The target is bacteriohemerythrin from Maridesulfovibrio.

Target sequence: MYRIKWNDKYSTGNVEIDKQHMQLFEIFNEYLAEKKKRSSLKYLILSIDLLGYCQEHFKTEEQLMLSANYPFFEEHKSEHANIYAAVENLVNKVYNGDSIDDVAADEFLFSWVEQHIVKKDCDVIEWINNGRI

Starting nanobody, numbered sequentially: QVKLQESGGGLVQPGGSLRLSCASSVPINENTVAGWYRQAPGKQRELVAGIAHNGETDYADSVKGRFTISRDDAKNTVFLQMNSLTTEDTAVYYCNAFDFRTRDNPRYWGQGTQVTVSS

Predicted structure:
């Protein structure tokens, strides 16, 4: 079963961003655990919490990028929009009572989120700290 | 802009009861999923109770049998009845609601309402 375990490779070096990423991993891991238990309501509520947390987290990152005039803001924001849409689709599936056997699709989505953190978010903080052009 | 306002917290002795209210500026209806959460000092915010669009409820194990979530759609309000309170229930309590029809949900965490259980 897929679970995201925090380690140093995920660290951006930014305390607030790293804390938010850790919280996101915890919500994802709780979602998958509740999905396996087949608890329909708690599973639905965790999917909604995940969506809301992604929105809040992406807003934080986007505000940071704007305040720093990050040159690849639009590309980064576009990936946020794509991830948000994928999580939104997950919430819709849960809300409509679609099959809970789709765990592999959920794990793929969260692998995508994990890769975003390791690659794209670290690039933002590295650029800010080094003043890259 | 969608806002939720929590109220009904306070100081209560162990074994006591409180009723929390969550007033919504958007309609609470058959498309709404709502939840009560709490955050104790130094801990992460946790789901305490949820109520689905179909009226189904669920609770954290630590509060089952003691807490009851309910909703009054005519008043746009979600309630949490808390009985048999213990010091472990001391926290700031927050509500959240999500409307699947409009996709307009309150994703903000306000001040919440403080519940303190102390002798």
């Amino acid at each position: 079963m897929y679970r995201i375990k925090w380690n140093d490779k995920y660290s951006t070096g930014n305390v607030e961003i790293d804390k938010q990423h850790m919280q996101l991993f915890e919500i994802f891991n709780e979602y998958l655990a509740e999905k396996k238990k087949r608890s329909s309501l708690k599973y639905l509520i965790l999917s909604i919490d995940l969506l809301g947390y992604c929105q809040e987290h992406f807003k934080t990152e986007e505000q940071l990028m704007l305040s720093a005039n990050y040159p690849f803001f639009e590309e980064h924001k576009s990936e946020h929009a794509n991830i948000y849409a994928a999580v939104e689709n997950l919430v819709n599936k849960v809300y409509n009572g679609d099959s809970i056997d789709d765990v592999a699709a959920d794990e793929f989505l969260f692998s995508w989120v994990e890769q975003h953190i390791v690659k794209k978010d670290c690039d933002v903080i590295e650029w800010i700290n080094n003043g890259r052009i | 802009q969608v806002k939720l306002q929590e109220s009904g917290g306070g100081l209560v002795q162990p074994g006591g009861s409180l009723r929390l209210s969550c007033a919504s500026s958007v309609p609470i209806n058959e498309n709404t999923v709502a939840g009560w959460y709490r955050q104790a000092p130094g801990k992460q915010r946790e789901l305490v109770a949820g109520i689905a669009h179909n009226g189904e409820t669920d609770y954290a194990d630590s509060v089952k049998g003691r807490f009851t979530i309910s909703r009054d759609d005519a008043k746009n309000t979600v309630f949490l009845q808390m009985n048999s309170l213990t010091t472990e229930d001391t926290a700031v309590y927050y509500c959240n609601a999500f409307d699947f029809r409009t996709r307009d949900n309150p994703r903000y965490w306000g001040q919440g309402t403080q519940v303190t259980v102390s002798s």

The structures and effects described here are a model's predictions, plausible but untested by experiment.

## Design 1

Gly50Leu and His53Phe alter the binder's CDR2, where Gly50 grazes target Leu41 and Ile45 and His53 rests against target Tyr95. With these swaps, modelled binding drops sharply, and the parent is kept. No reliable pose emerges. Leucine may crowd a spot where glycine fits, though either swap could be responsible.

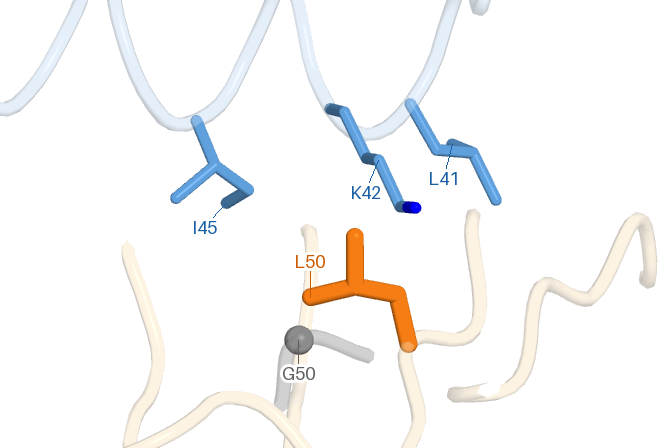
Gly50Leu beside target Leu41, Lys42 and Ile45, with the old side chain gray, the new one orange and target residues blue. Only one of the repeated predictions is pictured each time, with dashes for its possible hydrogen bonds; the description keeps to bonds found in a majority of the models.

## Design 2

Phe100Leu replaces a CDR3 ring that lies against target Leu44, Ile48, Val91 and Tyr95. The variant should bind about as well as the parent, which stays. Leucine reaches only Ile48 and Tyr95, but a smaller hydrophobic group apparently covers enough of this patch.

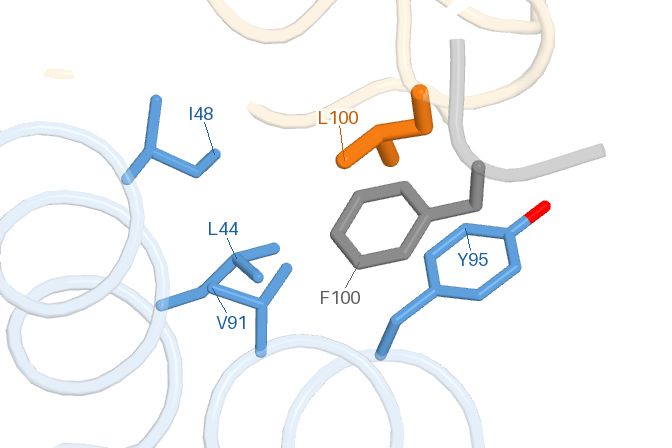
Phe100Leu with target Leu44, Ile48, Val91 and Tyr95.

## Design 3

Ile51Thr changes a CDR2 residue that brushes target Leu41, while Phe100Trp enlarges the ring on that hydrophobic patch. Predicted affinity is severely compromised, and both swaps are discarded. The model cannot place the binder with confidence. Tryptophan may be too bulky, or threonine may weaken the packing that supports CDR2.

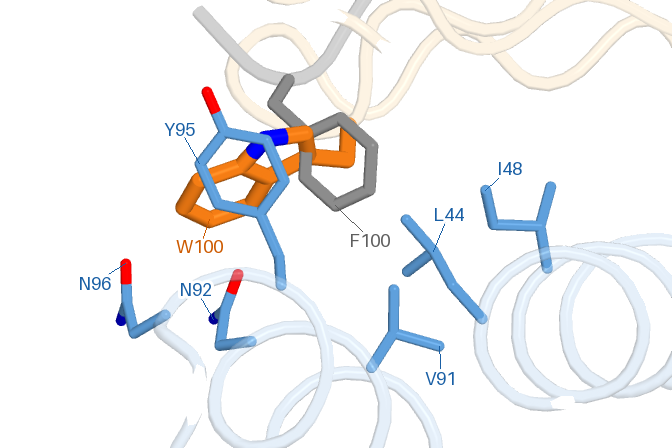
Phe100Trp laid onto the parent's pose, near target Leu44, Ile48, Val91 and Tyr95.

## Design 4

Gly50Asn and His53Val revisit the glycine beside target Leu41 and Ile45 and the histidine on target Tyr95. Owing to the pair, the modelled complex weakens greatly, so the parent stands. Again there is no dependable pose. Crowding at position 50 is plausible, but so is the loss of the histidine ring.

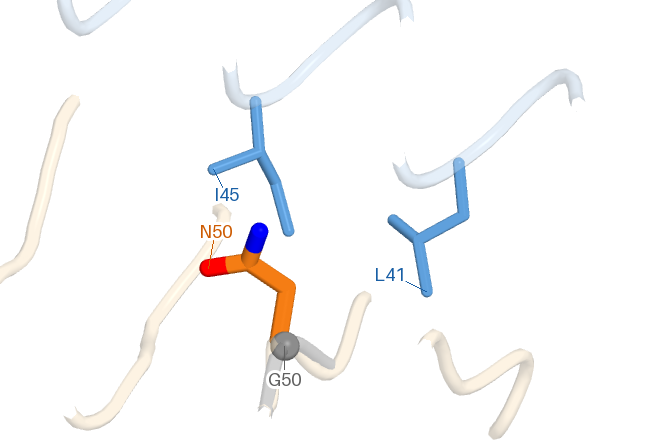
Gly50Asn laid onto the parent's pose, with target Leu41 and Ile45.

## Design 5

Gly50Lys alone changes the glycine that skims target Leu41 and Ile45. Binding falls steeply, according to the model, and the swap is rejected. No convincing pose is found, and this time position 50 is the only change. Hydrophobic, polar and charged replacements have all accompanied large losses, suggesting that there is little room for a side chain.

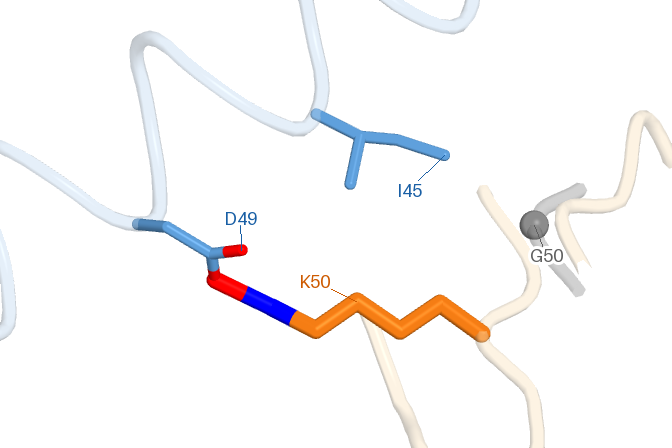
Gly50Lys with target Ile45 and Asp49.

## Design 6

Phe98Val and Phe100Leu replace both CDR3 phenylalanines. Phe98 contacts target Ile48 and Leu51, and Phe100 covers the neighbouring patch. The variant should bind far less tightly than the parent, which is retained. Its placement is uncertain. Since Phe100Leu alone is tolerated, suspicion falls on the short valine at 98, or on removing both rings together.

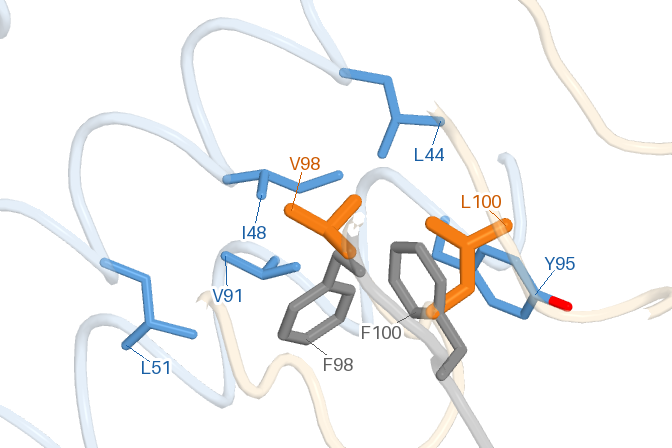
Phe98Val and Phe100Leu laid onto the parent's pose, with target Leu44, Ile48, Leu51, Val91 and Tyr95.

## Design 7

Arg103Ser and Arg107Met remove positive charges from CDR3. Arg103 forms a salt bridge with target Glu88, and Arg107 leans on target Gly52. Predicted affinity is reduced, and neither swap is kept. Met107 still meets Gly52, while Ser103 makes no lasting contact. Losing both charges near acidic target residues may be costly in this parent, but their shares cannot be separated.

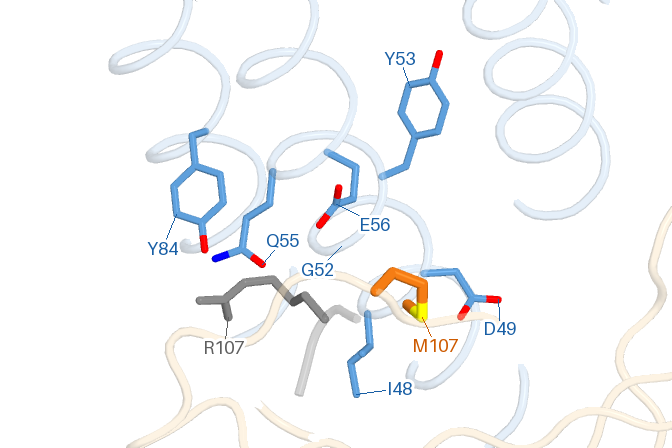
Arg107Met near target Ile48, Asp49, Gly52 and Glu56.

## Design 8

Asp99Thr changes the residue between the CDR3 phenylalanines, which has no steady contact with the target. With this swap the modelled complex strengthens, and the design becomes the parent. Thr99 makes no lasting contact either. However, binder Asn31 gains a hydrogen bond to target Tyr95 and Arg107 now touches target Ile48, while Arg103 loses its bridge to Glu88. The benefit is probably indirect, through a resettled loop or reduced negative charge.

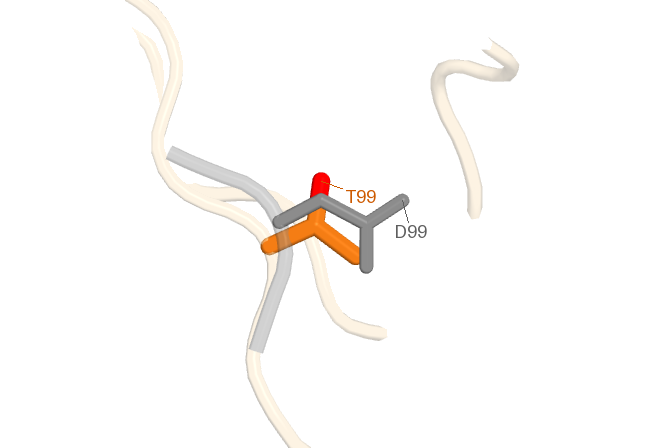
Asp99Thr, with no target residue close enough to draw.

## Design 9

Asp58Ala changes a CDR2 residue lying against target Leu41 and Lys42, and Asp104Gly changes a CDR3 residue without a stable contact. Modelled binding rises, and both swaps are carried forward.

Ala58 keeps the same neighbours, and Gly104 stays free of the target. Binder Glu56 gains a hydrogen bond to the backbone of target Leu41, and framework Gln44 meets target Gln23. Binder Val33 loses target Ile48, and Trp109 loses its hydrogen bond to the target's Glu56. Alanine may suit the leucine surface better than a carboxylate, or glycine may relax CDR3; neither is tested alone.

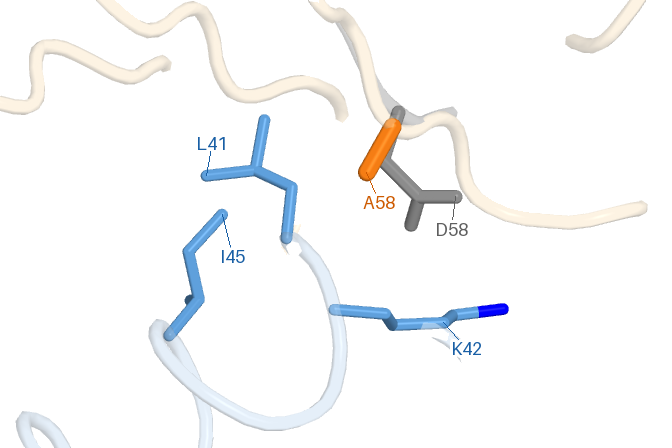
Asp58Ala with target Leu41, Lys42 and Ile45.

## Design 10

Ala58Phe enlarges the side chain on target Leu41 and Lys42, while Tyr59Ser shrinks a CDR2 neighbour that just reaches Lys42. The variant should bind less tightly than the parent and is set aside. Phe58 additionally touches target Ile45, and Ser59 loses contact. Binder Val33 and His53 regain target Ile48 and Tyr95, respectively. These added contacts do not explain the decline, which could come from either swap.

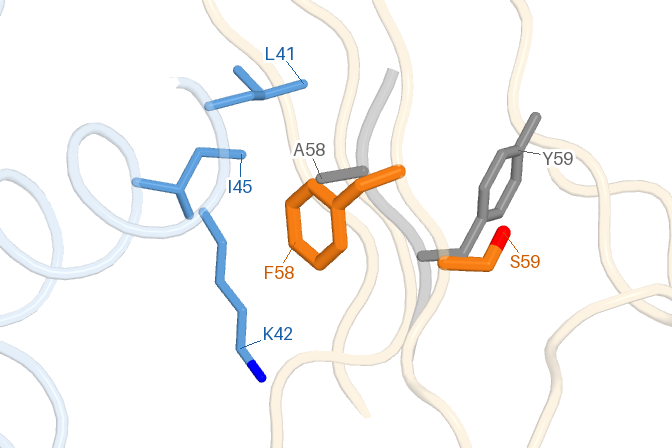
Ala58Phe and Tyr59Ser with target Leu41, Lys42 and Ile45.

## Design 11

Tyr59Trp enlarges the residue that grazes target Lys42, and Phe100Asn puts a polar group on target Leu44, Ile48, Val91 and Tyr95. Predicted affinity is essentially unaltered, so the parent remains.

The Trp59 backbone hydrogen-bonds to Lys42. Asn100 keeps only Tyr95 of its old partners but hydrogen-bonds to target Asn92. Binder Asn31 adds a backbone hydrogen bond with Tyr95, and Val33 meets target Leu41. These gains may offset the lost hydrophobic packing.

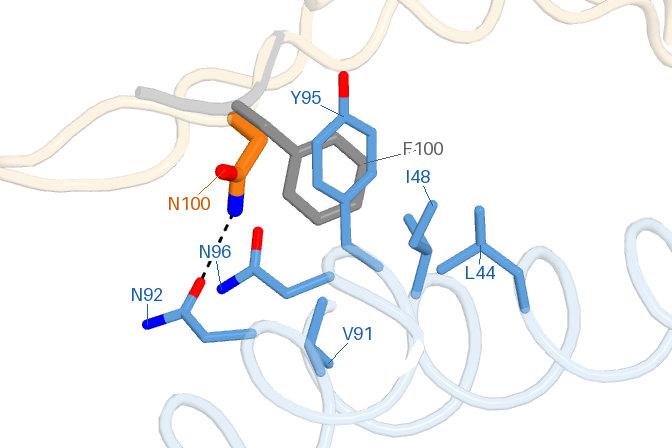
Phe100Asn near target Leu44, Ile48, Val91, Asn92 and Tyr95.

## Design 12

Thr102Ser and Pro106Ser change CDR3 residues that have no steady hold on the target. Owing to the pair, the complex is predicted to strengthen, and this design becomes the parent. Neither serine makes a lasting contact, but binder Asn105 gains a hydrogen bond to target Glu88. A more flexible loop may bring Asn105 into reach, although neither swap can be credited individually.

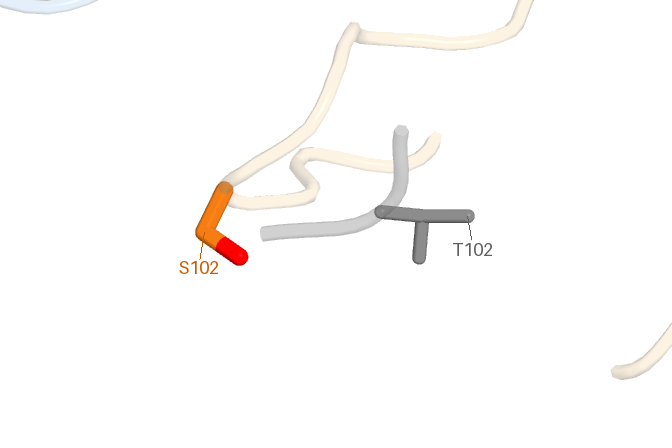
Thr102Ser, with the parent laid onto the new pose and no target residue close enough to draw.

## Design 13

Ile28Leu in CDR1 and Arg101Ser in CDR3 both replace residues lacking stable target contacts. Modelled binding holds steady, and the parent is unchanged. The new side chains also stay clear of the target, which probably explains the tolerance. Binder Phe98 loses a contact with target Val91 at no evident cost.

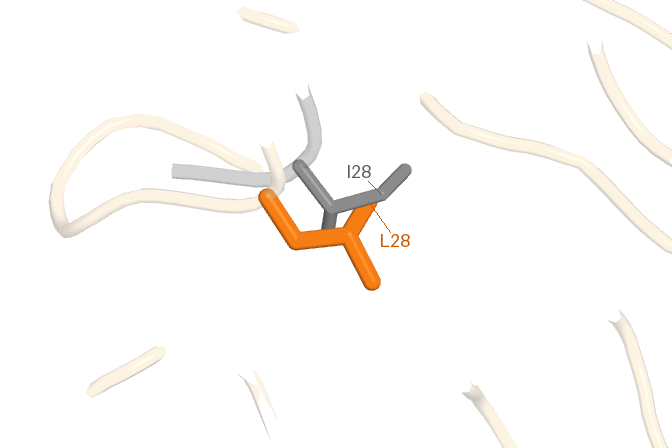
Ile28Leu, with no target residue close enough to draw.

## Design 14

Arg107Met removes an arginine that, in this parent, lies on target Ile48 and forms a salt bridge with target Asp49. The variant should bind about as well as the parent and is not adopted. Methionine contacts Ile48 and Gly52, and binder Val33 regains Ile48. Nonpolar packing may compensate for the missing bridge.

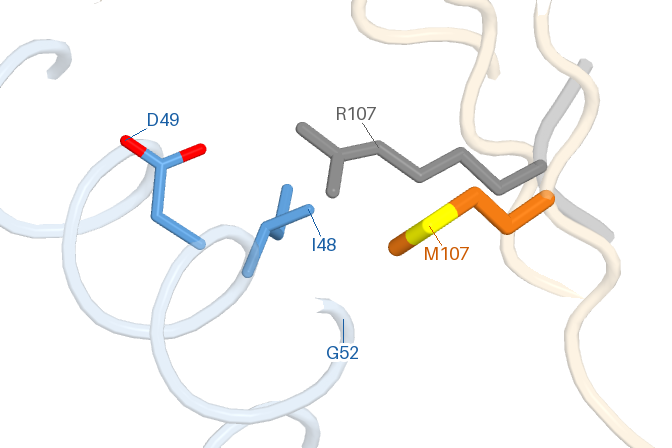
Arg107Met with target Ile48, Asp49 and Gly52.

## Design 15

Ile28Leu, at a position without target contacts, is combined with Arg107Met, which replaces the arginine on target Ile48 and Asp49. Predicted affinity is about the same, and the parent stays. Leu28 remains out of contact, Met107 touches only target Gly52, and binder Val33 again reaches Ile48. The salt bridge appears dispensable here.

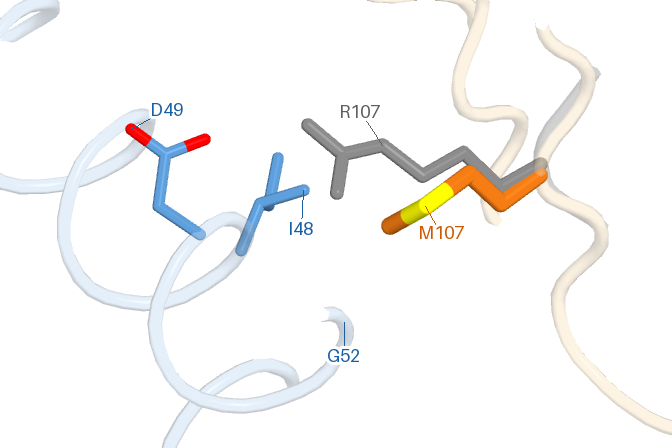
Arg107Met near target Ile48, Asp49 and Gly52.

## Design 16

Ile28Leu alone changes the CDR1 residue that makes no lasting contact. With it, the modelled complex holds much as before, and the parent is kept. Leucine finds no partner either, as expected for a conservative swap off the contact surface.

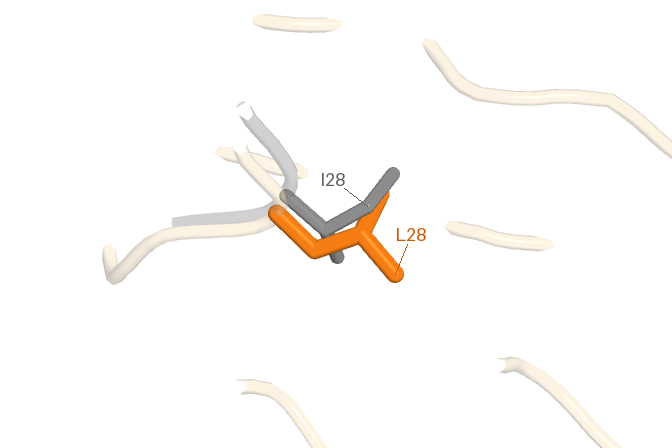
Ile28Leu, with no target residue within drawing range.

## Design 17

Arg103Ser replaces an arginine that no longer has a steady target partner. Binding is level with the parent's, according to the model, and the swap is not taken up. Serine makes no stable contact. Both swaps of design 7 are thus tolerated singly in this parent, so their earlier cost may reflect their combination or the salt bridge Arg103 then made.

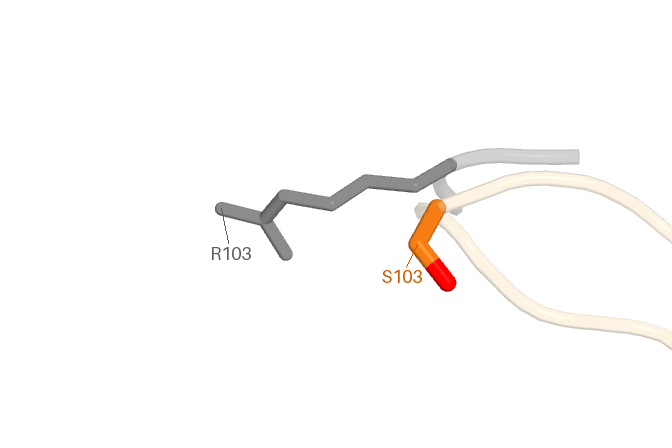
Arg103Ser, with no target residue close enough to draw.

## What the target wants

The best is design 12, carrying Asp58Ala, Asp99Thr, Thr102Ser, Asp104Gly and Pro106Ser. It is predicted to bind far better than the starting nanobody, with a confidently modelled interface.

Final sequence: QVKLQESGGGLVQPGGSLRLSCASSVPINENTVAGWYRQAPGKQRELVAGIAHNGETAYADSVKGRFTISRDDAKNTVFLQMNSLTTEDTAVYYCNAFTFRSRGNSRYWGQGTQVTVSS

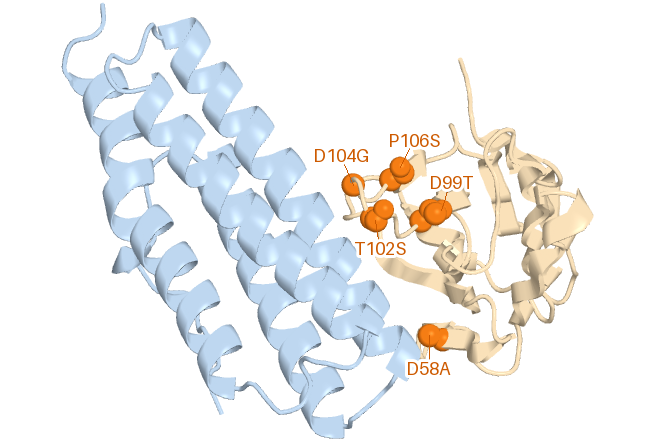
The final complex, with the target pale blue, the binder pale orange and side chains that differ from the start as orange spheres.

The predictions favor hydrophobic cover for the target's helical face. Binder Phe98 lies on target Ile48, Leu51 and Val91, and appears to need its large side chain. Phe100 covers Leu44, Ile48, Val91 and Tyr95, but tolerates leucine, or asparagine alongside Tyr59Trp. Binder Val33 and Leu47 meet target Ile45. Near target Leu41, small side chains are favored, as at binder Gly50, Ala52 and Ala58.

Polar groups complete the modelled interface. Binder Asn31 hydrogen-bonds to target Tyr95, Tyr37 to Asp49, Glu56 to Ser40 and the Leu41 backbone, and Asn105 to Glu88 and Asn92. Binder Arg107 pairs with Asp49, though methionine serves about as well.

The predictions argue against replacing Gly50 or shrinking both phenylalanines. Tryptophan at 100, phenylalanine at 58 and removal of both Arg103 and Arg107 also deserve caution, although the evidence comes only from paired swaps. Every predicted gain includes a change to a CDR3 residue without steady target contact, which favors small, uncharged residues that may let the loop settle its contacting side chains against the target.